# Reading an Antibody Interface on a BrnT Family Toxin

BrnT is the toxin half of a bacterial toxin–antitoxin pair. The target here is a BrnT family toxin, and the sequence may be one domain of it.

Target sequence: MELVFEWDPEKERENIEKHGVDFEAAERIFFDYCRMERYDDDSSEDEDRWQTMGEFDDVLFVVFTERGNAIRIISARIAEPFERRIYYGNSETHGWQRVNP

The binder is an antibody Fv, a heavy-chain and a light-chain variable domain, with residues numbered sequentially along each chain.

Starting binder: VH: QVQLVQSGGGVVQPRRSLRLSCAASGFTFSGYAMHWVRQAPGKGLEWVAVILAATLTPYYADSVKGRFTVSRDNSKNTLYLQMNSLRAEDTSVYYCARKFSSDDPSGGGVDALDTWGQGTLVTVSS VL: QPVLTQPPSASGSPGQRVTISCSGSSSNIGSYSVNWYQQLPGTAPKLLIYSNNKRPSGVPDRFSGSKSGTSASLAISGLQSEDEAVYYCAARDRSSPPPGVFGGGTKLTVL

Predicted structure:
């Protein structure tokens, strides 16, 4: 499957300033076989958004939406300790699921 | 014109399997998240499953998780629902539906389903 | 026991205005947009209202939606015999898996 990505360059700049993570790194976690995904109940209001965690050097936490067949990256940060424990854990919890079970 | 045409229903005994198909035409199938919704006879609508457009990640209602598998073949413009370990309470008309496009930032809101198939009856009985 | 509660029936005469309520909670209508579907007898549902109050192309402006707090309302003005159908509200519910939830449906009878 060929993944297509997009983002707003201004949002990327703001994300780098705030979190120190660029969207090229965020893009890479979508190729992590162990990637997890869940619906973003906190930011979904006028559009569906999803949260995903995957490893690229560190475990990253990425918010995205779908625009047609493209993945639109909204934000990215290093996962917090609680989130890392979920990522390395053996069971799906708190709505998280493995994309490759 | 946008169209979803369903097939694959029927009468089946409990604990058996069926696969439903939903053939899409008139739109770029690969660009839309696709849903299954069911309706038991004389009852209301119940969401069953969704499969995302870009990541292909599936999500399921608790009532079917572990027994049903949603999938899609973008080369054939077809959505599938594999139903295993069927139970009497799975008896329903099953609809496939397309999520409203999110290409417009004002969007269709959360989970708005703008195009529906004609429905396929699945009856699970002894 | 649907998460979204609708009256099971409603009625009106041609030309009148009818409203259909949908009661939820902070975990659904209070946090997420409400959609409405019309299901004519023997047919699949049709999207009638999305994002609380927006109409898809082809839906007459006599159909309108609104949301206040944890409740939503569908209004049909200038009622016509072809409006006889079951109407469902729907919304995301954060206590459920990502597919959203539907109300129990309201059967509208045109007298």
């Amino acid at each position: 499957m060929e993944l297509v990505f997009e983002w707003d360059p201004e949002k990327e700049r703001e994300n780098i300033e705030k979190h120190g993570v660029d969207f090229e790194a965020a893009e890479r976690i979508f190729f992590d076989y162990c990637r997890m995904e869940r619906y973003d109940d906190d930011s979904s209001e006028d559009e569906d958004r999803w949260q995903t965690m995957g490893e690229f050097d560190d475990v990253l936490f990425v918010v995205f939406t779908e625009r047609g067949n493209a993945i639109r990256i909204i934000s990215a940060r290093i996962a917090e300790p609680f989130e890392r424990r979920i990522y390395y854990g053996n069971s799906e919890t708190h709505g998280w699921q493995r994309v490759n079970p | 014109q946008v169209q979803l045409v369903q097939s694959g229903g029927g009468v089946v005994q409990p604990r058996r399997s069926l696969r439903l198909s939903c053939a899409a035409s008139g739109f770029t199938f690969s660009g839309y998240a696709m849903h299954w919704v069911r309706q038991a006879p004389g009852k209301g609508l119940e969401w069953v499953a969704v499969i995302l457009a870009a990541t292909l990640t599936p999500y399921y209602a608790d009532s079917v998780k572990g027994r049903f598998t949603v999938s899609r073949d973008n080369s054939k413009n077809t959505l599938y629902l594999q139903m295993n370990s069927l139970r009497a309470e799975d008896t329903s008309v099953y609809y496939c539906a397309r999520k409203f496009s999110s290409d417009d930032p004002s969007g269709g809101g959360v989970d708005a389903l703008d195009t529906w198939g004609q429905g396929t009856l699945v009856t699970v009985s002894s | 026991q649907p998460v979204l509660t609708q009256p099971p029936s409603a009625s009106g005469s041609p030309g009148q205005r009818v409203t259909i309520s949908c009661s939820g909670s902070s975990s659904n209508i209070g946090s997420y947009s409400v959609n409405w579907y019309q299901q004519l007898p023997g047919t699949a549902p049709k999207l009638l209202i999305y994002s609380n109050n927006k109409r898809p192309s082809g839906v007459p402006d006599r159909f309108s939606g609104s949301k206040s707090g944890t409740s939503a309302s569908l209004a049909i003005s200038g009622l016509q015999s072809e409006d006889e159908a079951v109407y469902y509200c729907a919304a995301r519910d954060r206590s459920s898996p990502p597919p959203g939830v539907f109300g129990g449906g309201t059967k509208l009878t045109v007298l």

The site has two characters. One part is a strongly acidic loop containing D41, D42, E45, D46 and D48. The other is a patch of strands where W50, F64 and I71 offer greasy surface beside the charged E37, R38, E66 and R67. In the starting model, the heavy-chain H2 loop covers the strands, while the light chain and part of heavy-chain H3 face the acidic loop.

Both the structures and the binding outcomes are computed, the outcomes by scoring modelled interfaces; nothing here was measured. Each candidate is compared with the parent sequence, meaning the best design so far.

## The light-chain rim and the acidic loop

The first candidate makes one change, P97G in light-chain L3. P97 has no steady contact with the target. In this binder, P97G is predicted to reduce binding. G97 makes no steady contact either, but two hydrogen bonds elsewhere disappear, from the side chains of heavy-chain S102 and D103 to the target's backbone at E66 and G68. Glycine is more flexible than proline, which may disturb the loop, though the contacts don't settle it. The parent sequence stays as it was.

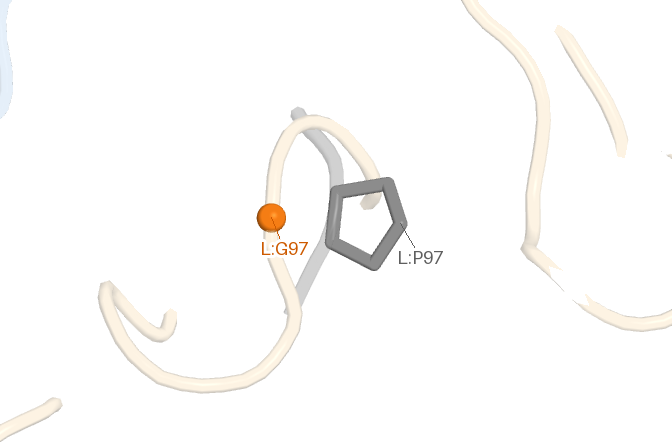
Light-chain P97G, with the old side chain in gray and the new one in orange; the target, blue in these close-ups, has no residue near enough to be drawn. Here and below, any dashes link polar atoms that lie close in one sampled model; the discussion ignores those that don't recur across predictions.

The next candidate combines heavy-chain G31N and D111N with light-chain Y32K. G31 only grazes the target's G68 and N69. D111 sits close to D48, negative beside negative, and Y32 bonds with D41 and lies against D41 and S44. Together, the three changes are predicted to favor binding to the target. N31 now rests on G68, N111 pairs backbone to backbone with D46, and the K32 side chain hydrogen-bonds to the backbone of D41 and S44. A likely reason is charge: the binder loses a negative group and gains a positive one beside an acidic loop. The model can't divide the credit among the three. All are carried forward.

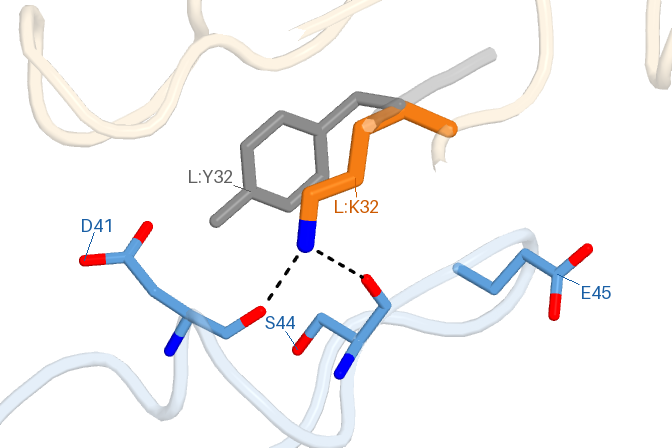
Light-chain Y32K beside the target's D41, S44 and E45.

## The H2 loop on the strands

Now heavy-chain A54M and Y59R join light-chain P98N. A54 gives a backbone hydrogen bond to E66 and lies against E66 and N69. Y59 hydrogen-bonds to E37 and covers R38 and W50, while P98 sits on Y39. The computed effect on binding, judged against the parent sequence, is a large reduction. None of the three new residues is placed with confidence, so the model offers no dependable reason and no way to single one out. The parent sequence is kept.

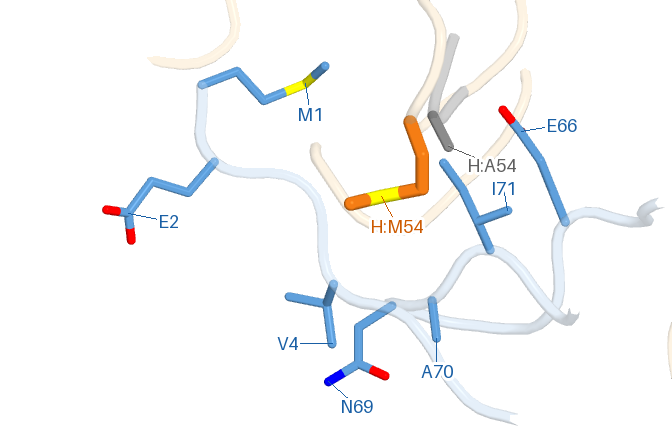
Heavy-chain A54M near the target's E66, N69, A70 and I71.

The next candidate tests position 59 alone, with heavy-chain Y59E. The tyrosine it replaces has the same contacts with E37, R38 and W50. With Y59E in place, the binder is predicted to bind the target much worse. E59 holds no steady contact, and neighboring T55 and P58 lose backbone hydrogen bonds to E66 and Q97. The likely reason is that the aromatic ring is gone and a negative charge has arrived near E37. The change is dropped.

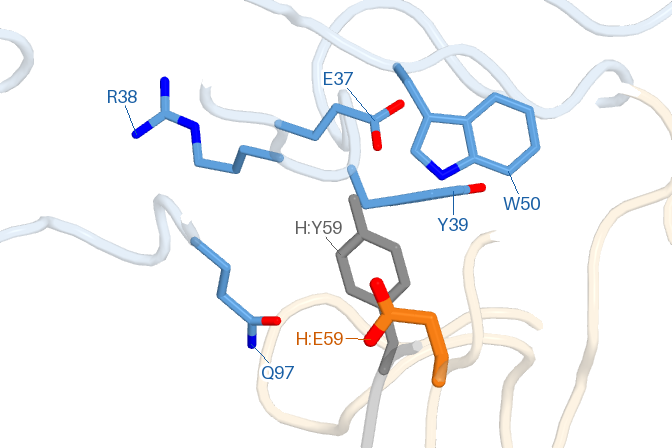
Heavy-chain Y59E near the target's E37, R38, W50 and Q97.

Next come heavy-chain S30N, L52M and A53G together. S30 merely brushes N69, L52 lies against W50 and E66, and A53 gives a backbone hydrogen bond to E66. In this binder, the trio is expected to reduce binding strongly. Yet all three new residues keep essentially the contacts of the old ones, so the contacts don't explain the result. The parent sequence is unchanged.

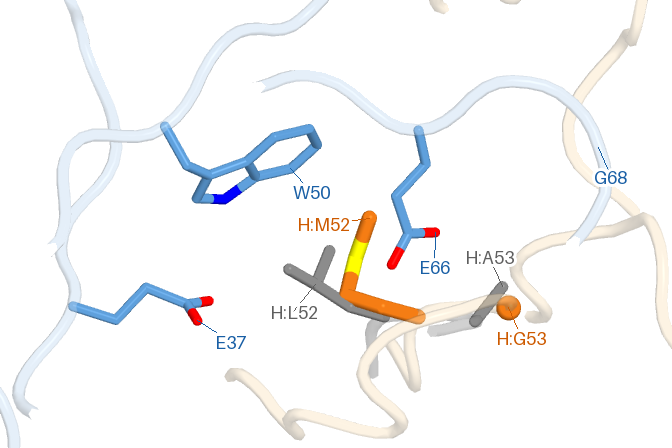
Heavy-chain L52M and A53G near the target's W50 and E66.

Position 54 then gets a candidate of its own, heavy-chain A54V. As before, A54 bonds to E66 through its backbone and touches E66 and N69. The modelled effect on binding, compared with the parent sequence, is an improvement. V54 keeps those contacts and also reaches I71, so a slightly larger greasy side chain probably fills this spot better. It does so even though heavy-chain K99 loses its salt bridge with D48. V54 joins the parent sequence.

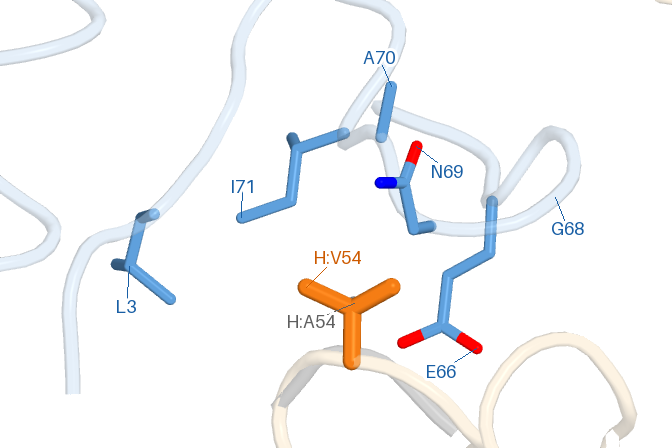
Heavy-chain A54V near the target's E66, N69, A70 and I71.

The following candidate joins heavy-chain L52R and T57K with light-chain R94D. L52 still lies on W50 and E66, T57 hydrogen-bonds to E37 and touches Q97, and R94 forms a salt bridge with D42. This combination is predicted to disfavor binding to the target by a wide margin. R52 gains salt bridges with E37 and E66, and K57 hydrogen-bonds to Q97, but D94 now sits near D41 with the same charge. That repulsion may contribute, though the three changes can't be separated. None is kept.

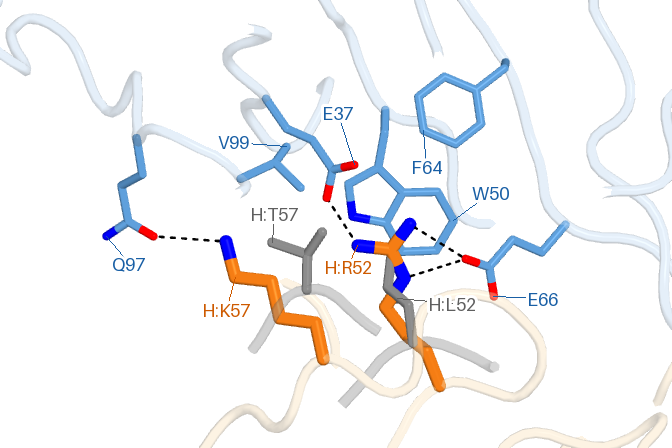
Heavy-chain L52R and T57K near the target's E37, W50, E66 and Q97.

## The H3 loop between two surfaces

Here heavy-chain G107Y comes with light-chain S31Y and R94Q. G107 grazes R67, S31 grazes E45, and R94 has its salt bridge with D42. With these changes in place, the binder is predicted to bind the target far worse. Y107 gains a hydrogen bond to D46, Y31 still only skims E45, and Q94 rests on D41 without the salt bridge. Losing a positive charge beside the acidic loop may matter, but so may the two bulky tyrosines. The parent sequence stands.

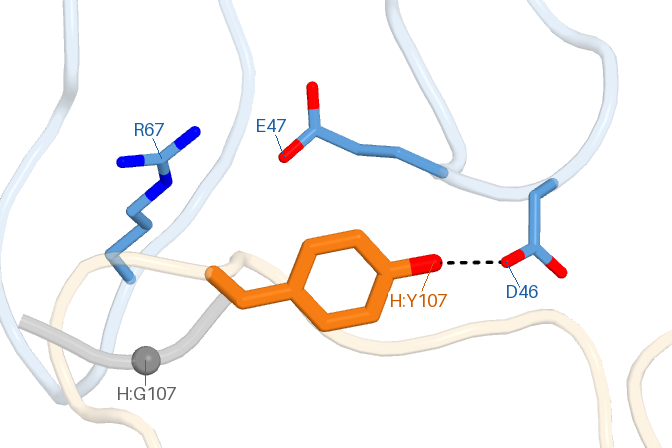
Heavy-chain G107Y near the target's D46 and R67.

Three more H3 changes arrive together: heavy-chain S101D, D103S and V110G. S101 and D103 have no steady contact in the parent sequence, and V110 just touches D46. In this binder, the set is predicted to boost binding. D101 now lies against R67 and its side chain hydrogen-bonds to the backbone of G68, while S103 and G110 make only slight contact. An acidic side chain beside a positive arginine is a plausible reason, but the other two changes may share the credit. All three are carried forward.

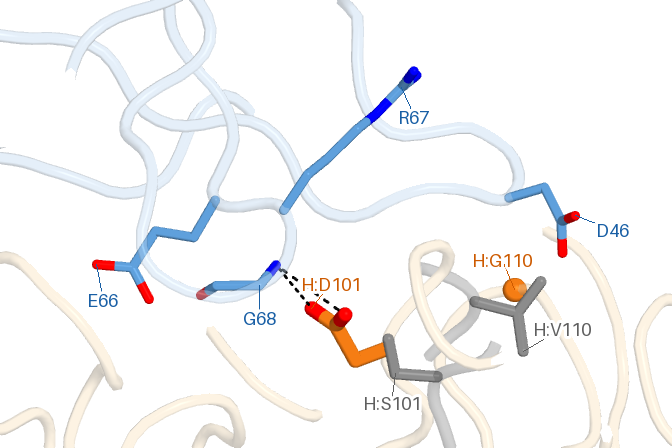
Heavy-chain S101D and V110G near the target's D46, R67 and G68.

The next candidate pairs heavy-chain L52V and G110E with light-chain S33G. L52 covers W50 and E66, and G110 skims D46. S33 pairs with E45 through its backbone and hydrogen-bonds to D46 with its side chain. The computed effect on binding is a large reduction relative to the parent sequence. V52 keeps its contacts. E110 reaches Y39 but comes close to D41 and D48 with like charge, and G33 loses steady contact altogether. Either of those could plausibly hurt, and the model doesn't isolate them. The parent sequence remains.

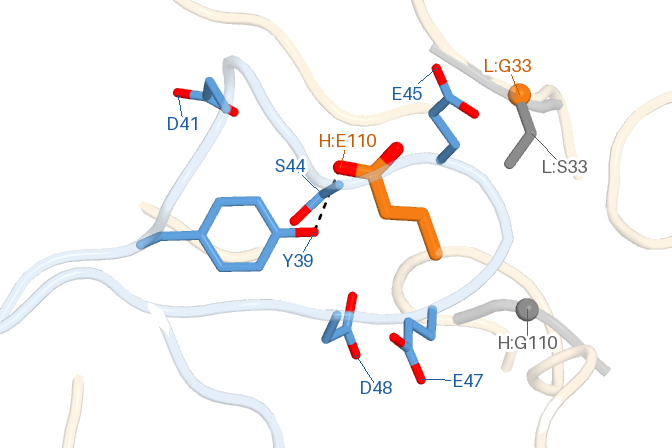
Heavy-chain G110E and light-chain S33G near the target's Y39, D41, E45 and D48, with the old binder laid onto the new pose.

## H2 and the light chain, position by position

Heavy-chain V54R and T55W are now tried with light-chain R92L. V54 touches E66, N69, A70 and I71. T55 hydrogen-bonds to E37 and rests on F64 and I71, and R92 lies on Y39 and forms a salt bridge with D48. Together, the changes are predicted to disfavor binding strongly. None of the new side chains is placed reliably, so any cause, such as crowding by larger H2 side chains, is a guess. All three are discarded.

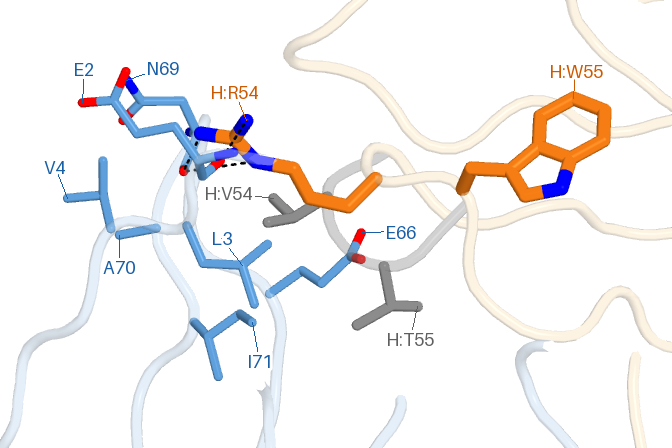
Heavy-chain V54R and T55W near the target's E66, N69, A70 and I71.

Light-chain S31N comes next, alone. S31 only brushes E45. In this binder, S31N is not expected to alter binding. N31 brushes E45 in the same way, which fits a position at the edge of the interface. The parent sequence keeps S31.

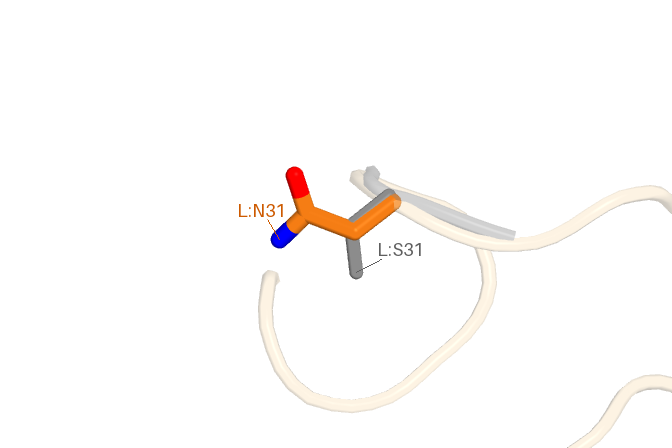
Light-chain S31N, with no target residue close enough to be drawn.

Heavy-chain L52G then tests position 52 alone, where leucine lies against W50 and E66. With L52G in place, the binder is predicted to bind the target much worse. G52 barely meets E66 and leaves W50 uncovered, so the loss of a greasy side chain is the likely reason. L52 is retained.

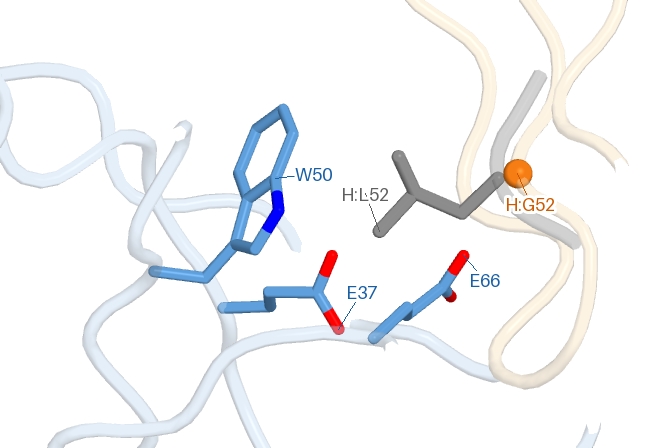
Heavy-chain L52G near the target's E37, W50 and E66.

Another combination brings heavy-chain N111P with light-chain S31N and S51Q. The side chains of N111 and S51 both hydrogen-bond to D46, N111 to its backbone, and S31 skims E45. The effect on binding is predicted to be a large reduction. P111 only grazes D46 and D48, and Q51 touches D46 without the hydrogen bond. Since S31N alone is predicted neutral, suspicion falls on the other two, perhaps because proline's side chain can't hydrogen-bond. The parent sequence is kept.

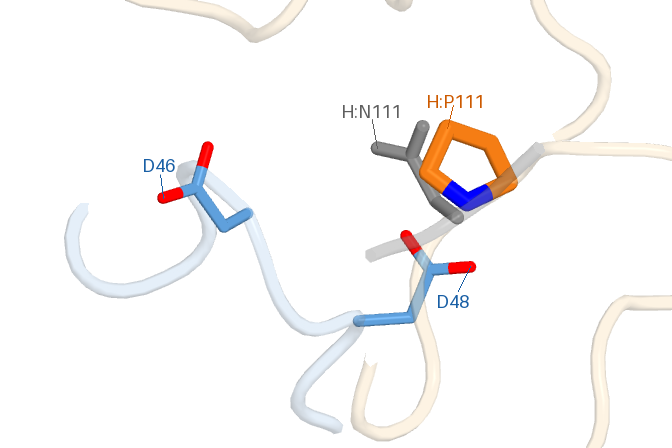
Heavy-chain N111P near the target's D46 and D48.

Position 59 returns with heavy-chain Y59H. Y59 hydrogen-bonds to E37 and lies on E37, R38 and W50. This change is predicted to disfavor binding to the target. H59 keeps the hydrogen bond and the contact with W50 but leaves R38, so its smaller ring probably covers the surface less well. Y59 stays.

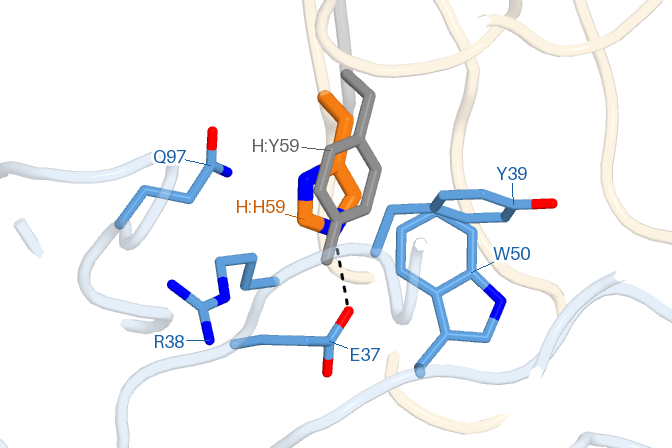
Heavy-chain Y59H near the target's E37, R38, W50 and Q97.

In light-chain R94K, one positive residue replaces another. R94 lies on D41 and forms a salt bridge with D42. The modelled effect on binding is neutral. K94 makes the same contacts, which suggests that the positive charge counts for more here than the exact side chain. R94 remains in the parent sequence.

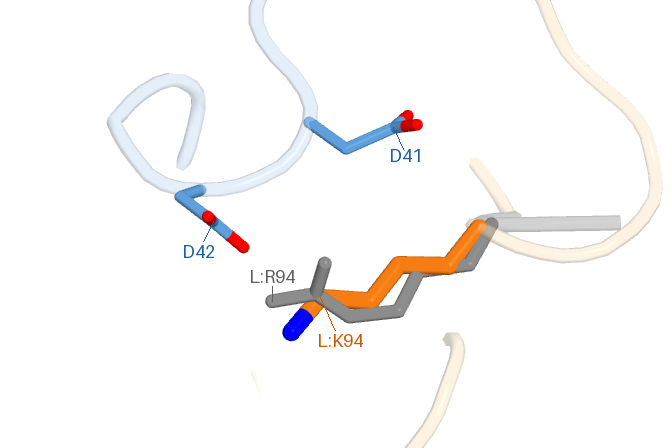
Light-chain R94K near the target's D41 and D42.

Heavy-chain Y59M again replaces the tyrosine that spans E37, R38 and W50. With methionine there, the binder is predicted to bind far worse. M59 touches W50 alone. It is greasy, but it has neither an aromatic ring nor a hydrogen bond to E37. The change is not kept.

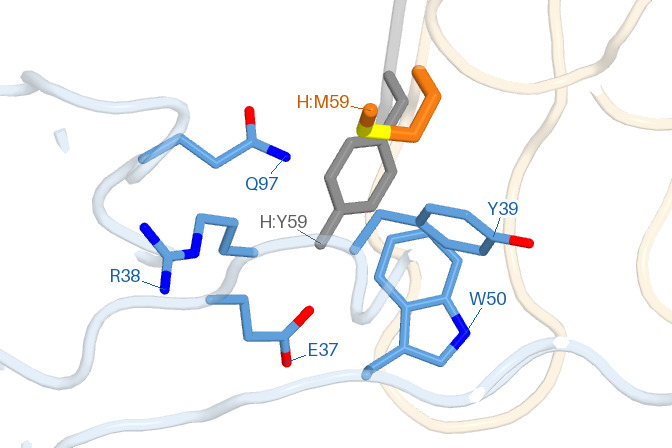
Heavy-chain Y59M near the target's E37, R38, W50 and Q97.

## The whole interface

The best design overall is the parent sequence that includes S101D, D103S and V110G. It also carries heavy-chain G31N, A54V and D111N and light-chain Y32K, and it is predicted to bind far better than the starting binder.

Final binder: VH: QVQLVQSGGGVVQPRRSLRLSCAASGFTFSNYAMHWVRQAPGKGLEWVAVILAVTLTPYYADSVKGRFTVSRDNSKNTLYLQMNSLRAEDTSVYYCARKFDSSDPSGGGGNALDTWGQGTLVTVSS VL: QPVLTQPPSASGSPGQRVTISCSGSSSNIGSKSVNWYQQLPGTAPKLLIYSNNKRPSGVPDRFSGSKSGTSASLAISGLQSEDEAVYYCAARDRSSPPPGVFGGGTKLTVL

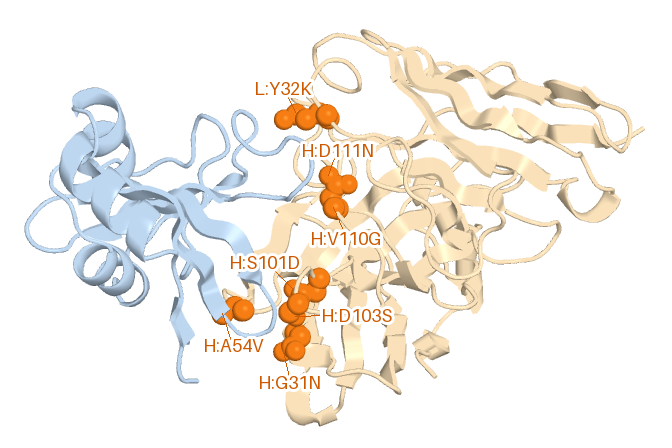
The whole final complex, with the target in pale blue, the binder in pale orange, and the side chains that differ from the start as orange spheres.

## What this target wants from a binder

On the strands, the predictions favor a snug, mostly greasy H2 loop. Heavy-chain position 52 needs a hydrophobic side chain over W50: glycine alone is predicted to be very costly, and every other replacement sat in a losing combination. Position 54 suits a compact greasy residue, with valine preferred to alanine. Position 59 wants tyrosine, which combines an aromatic ring with a hydrogen bond to E37; histidine keeps part of that, while glutamate and methionine fare much worse.

Against the acidic loop, the predictions favor positive or neutral polar side chains. Light-chain 94 accepts arginine or lysine, and lysine at light-chain 32 and asparagine at heavy-chain 111 belong to a winning combination. Serines at light-chain 33 and 51 hydrogen-bond to D46 and look worth keeping, though they were changed only alongside other residues.

Negative charge needs care. Beside D41, D42 or D48 it appears only in losing combinations, and beside E37 it loses on its own. Near R67, an aspartate at heavy-chain 101 looks helpful, with the doubt that it arrived with two other changes. Finally, residues without direct contact aren't automatically free to change, as light-chain P97 shows.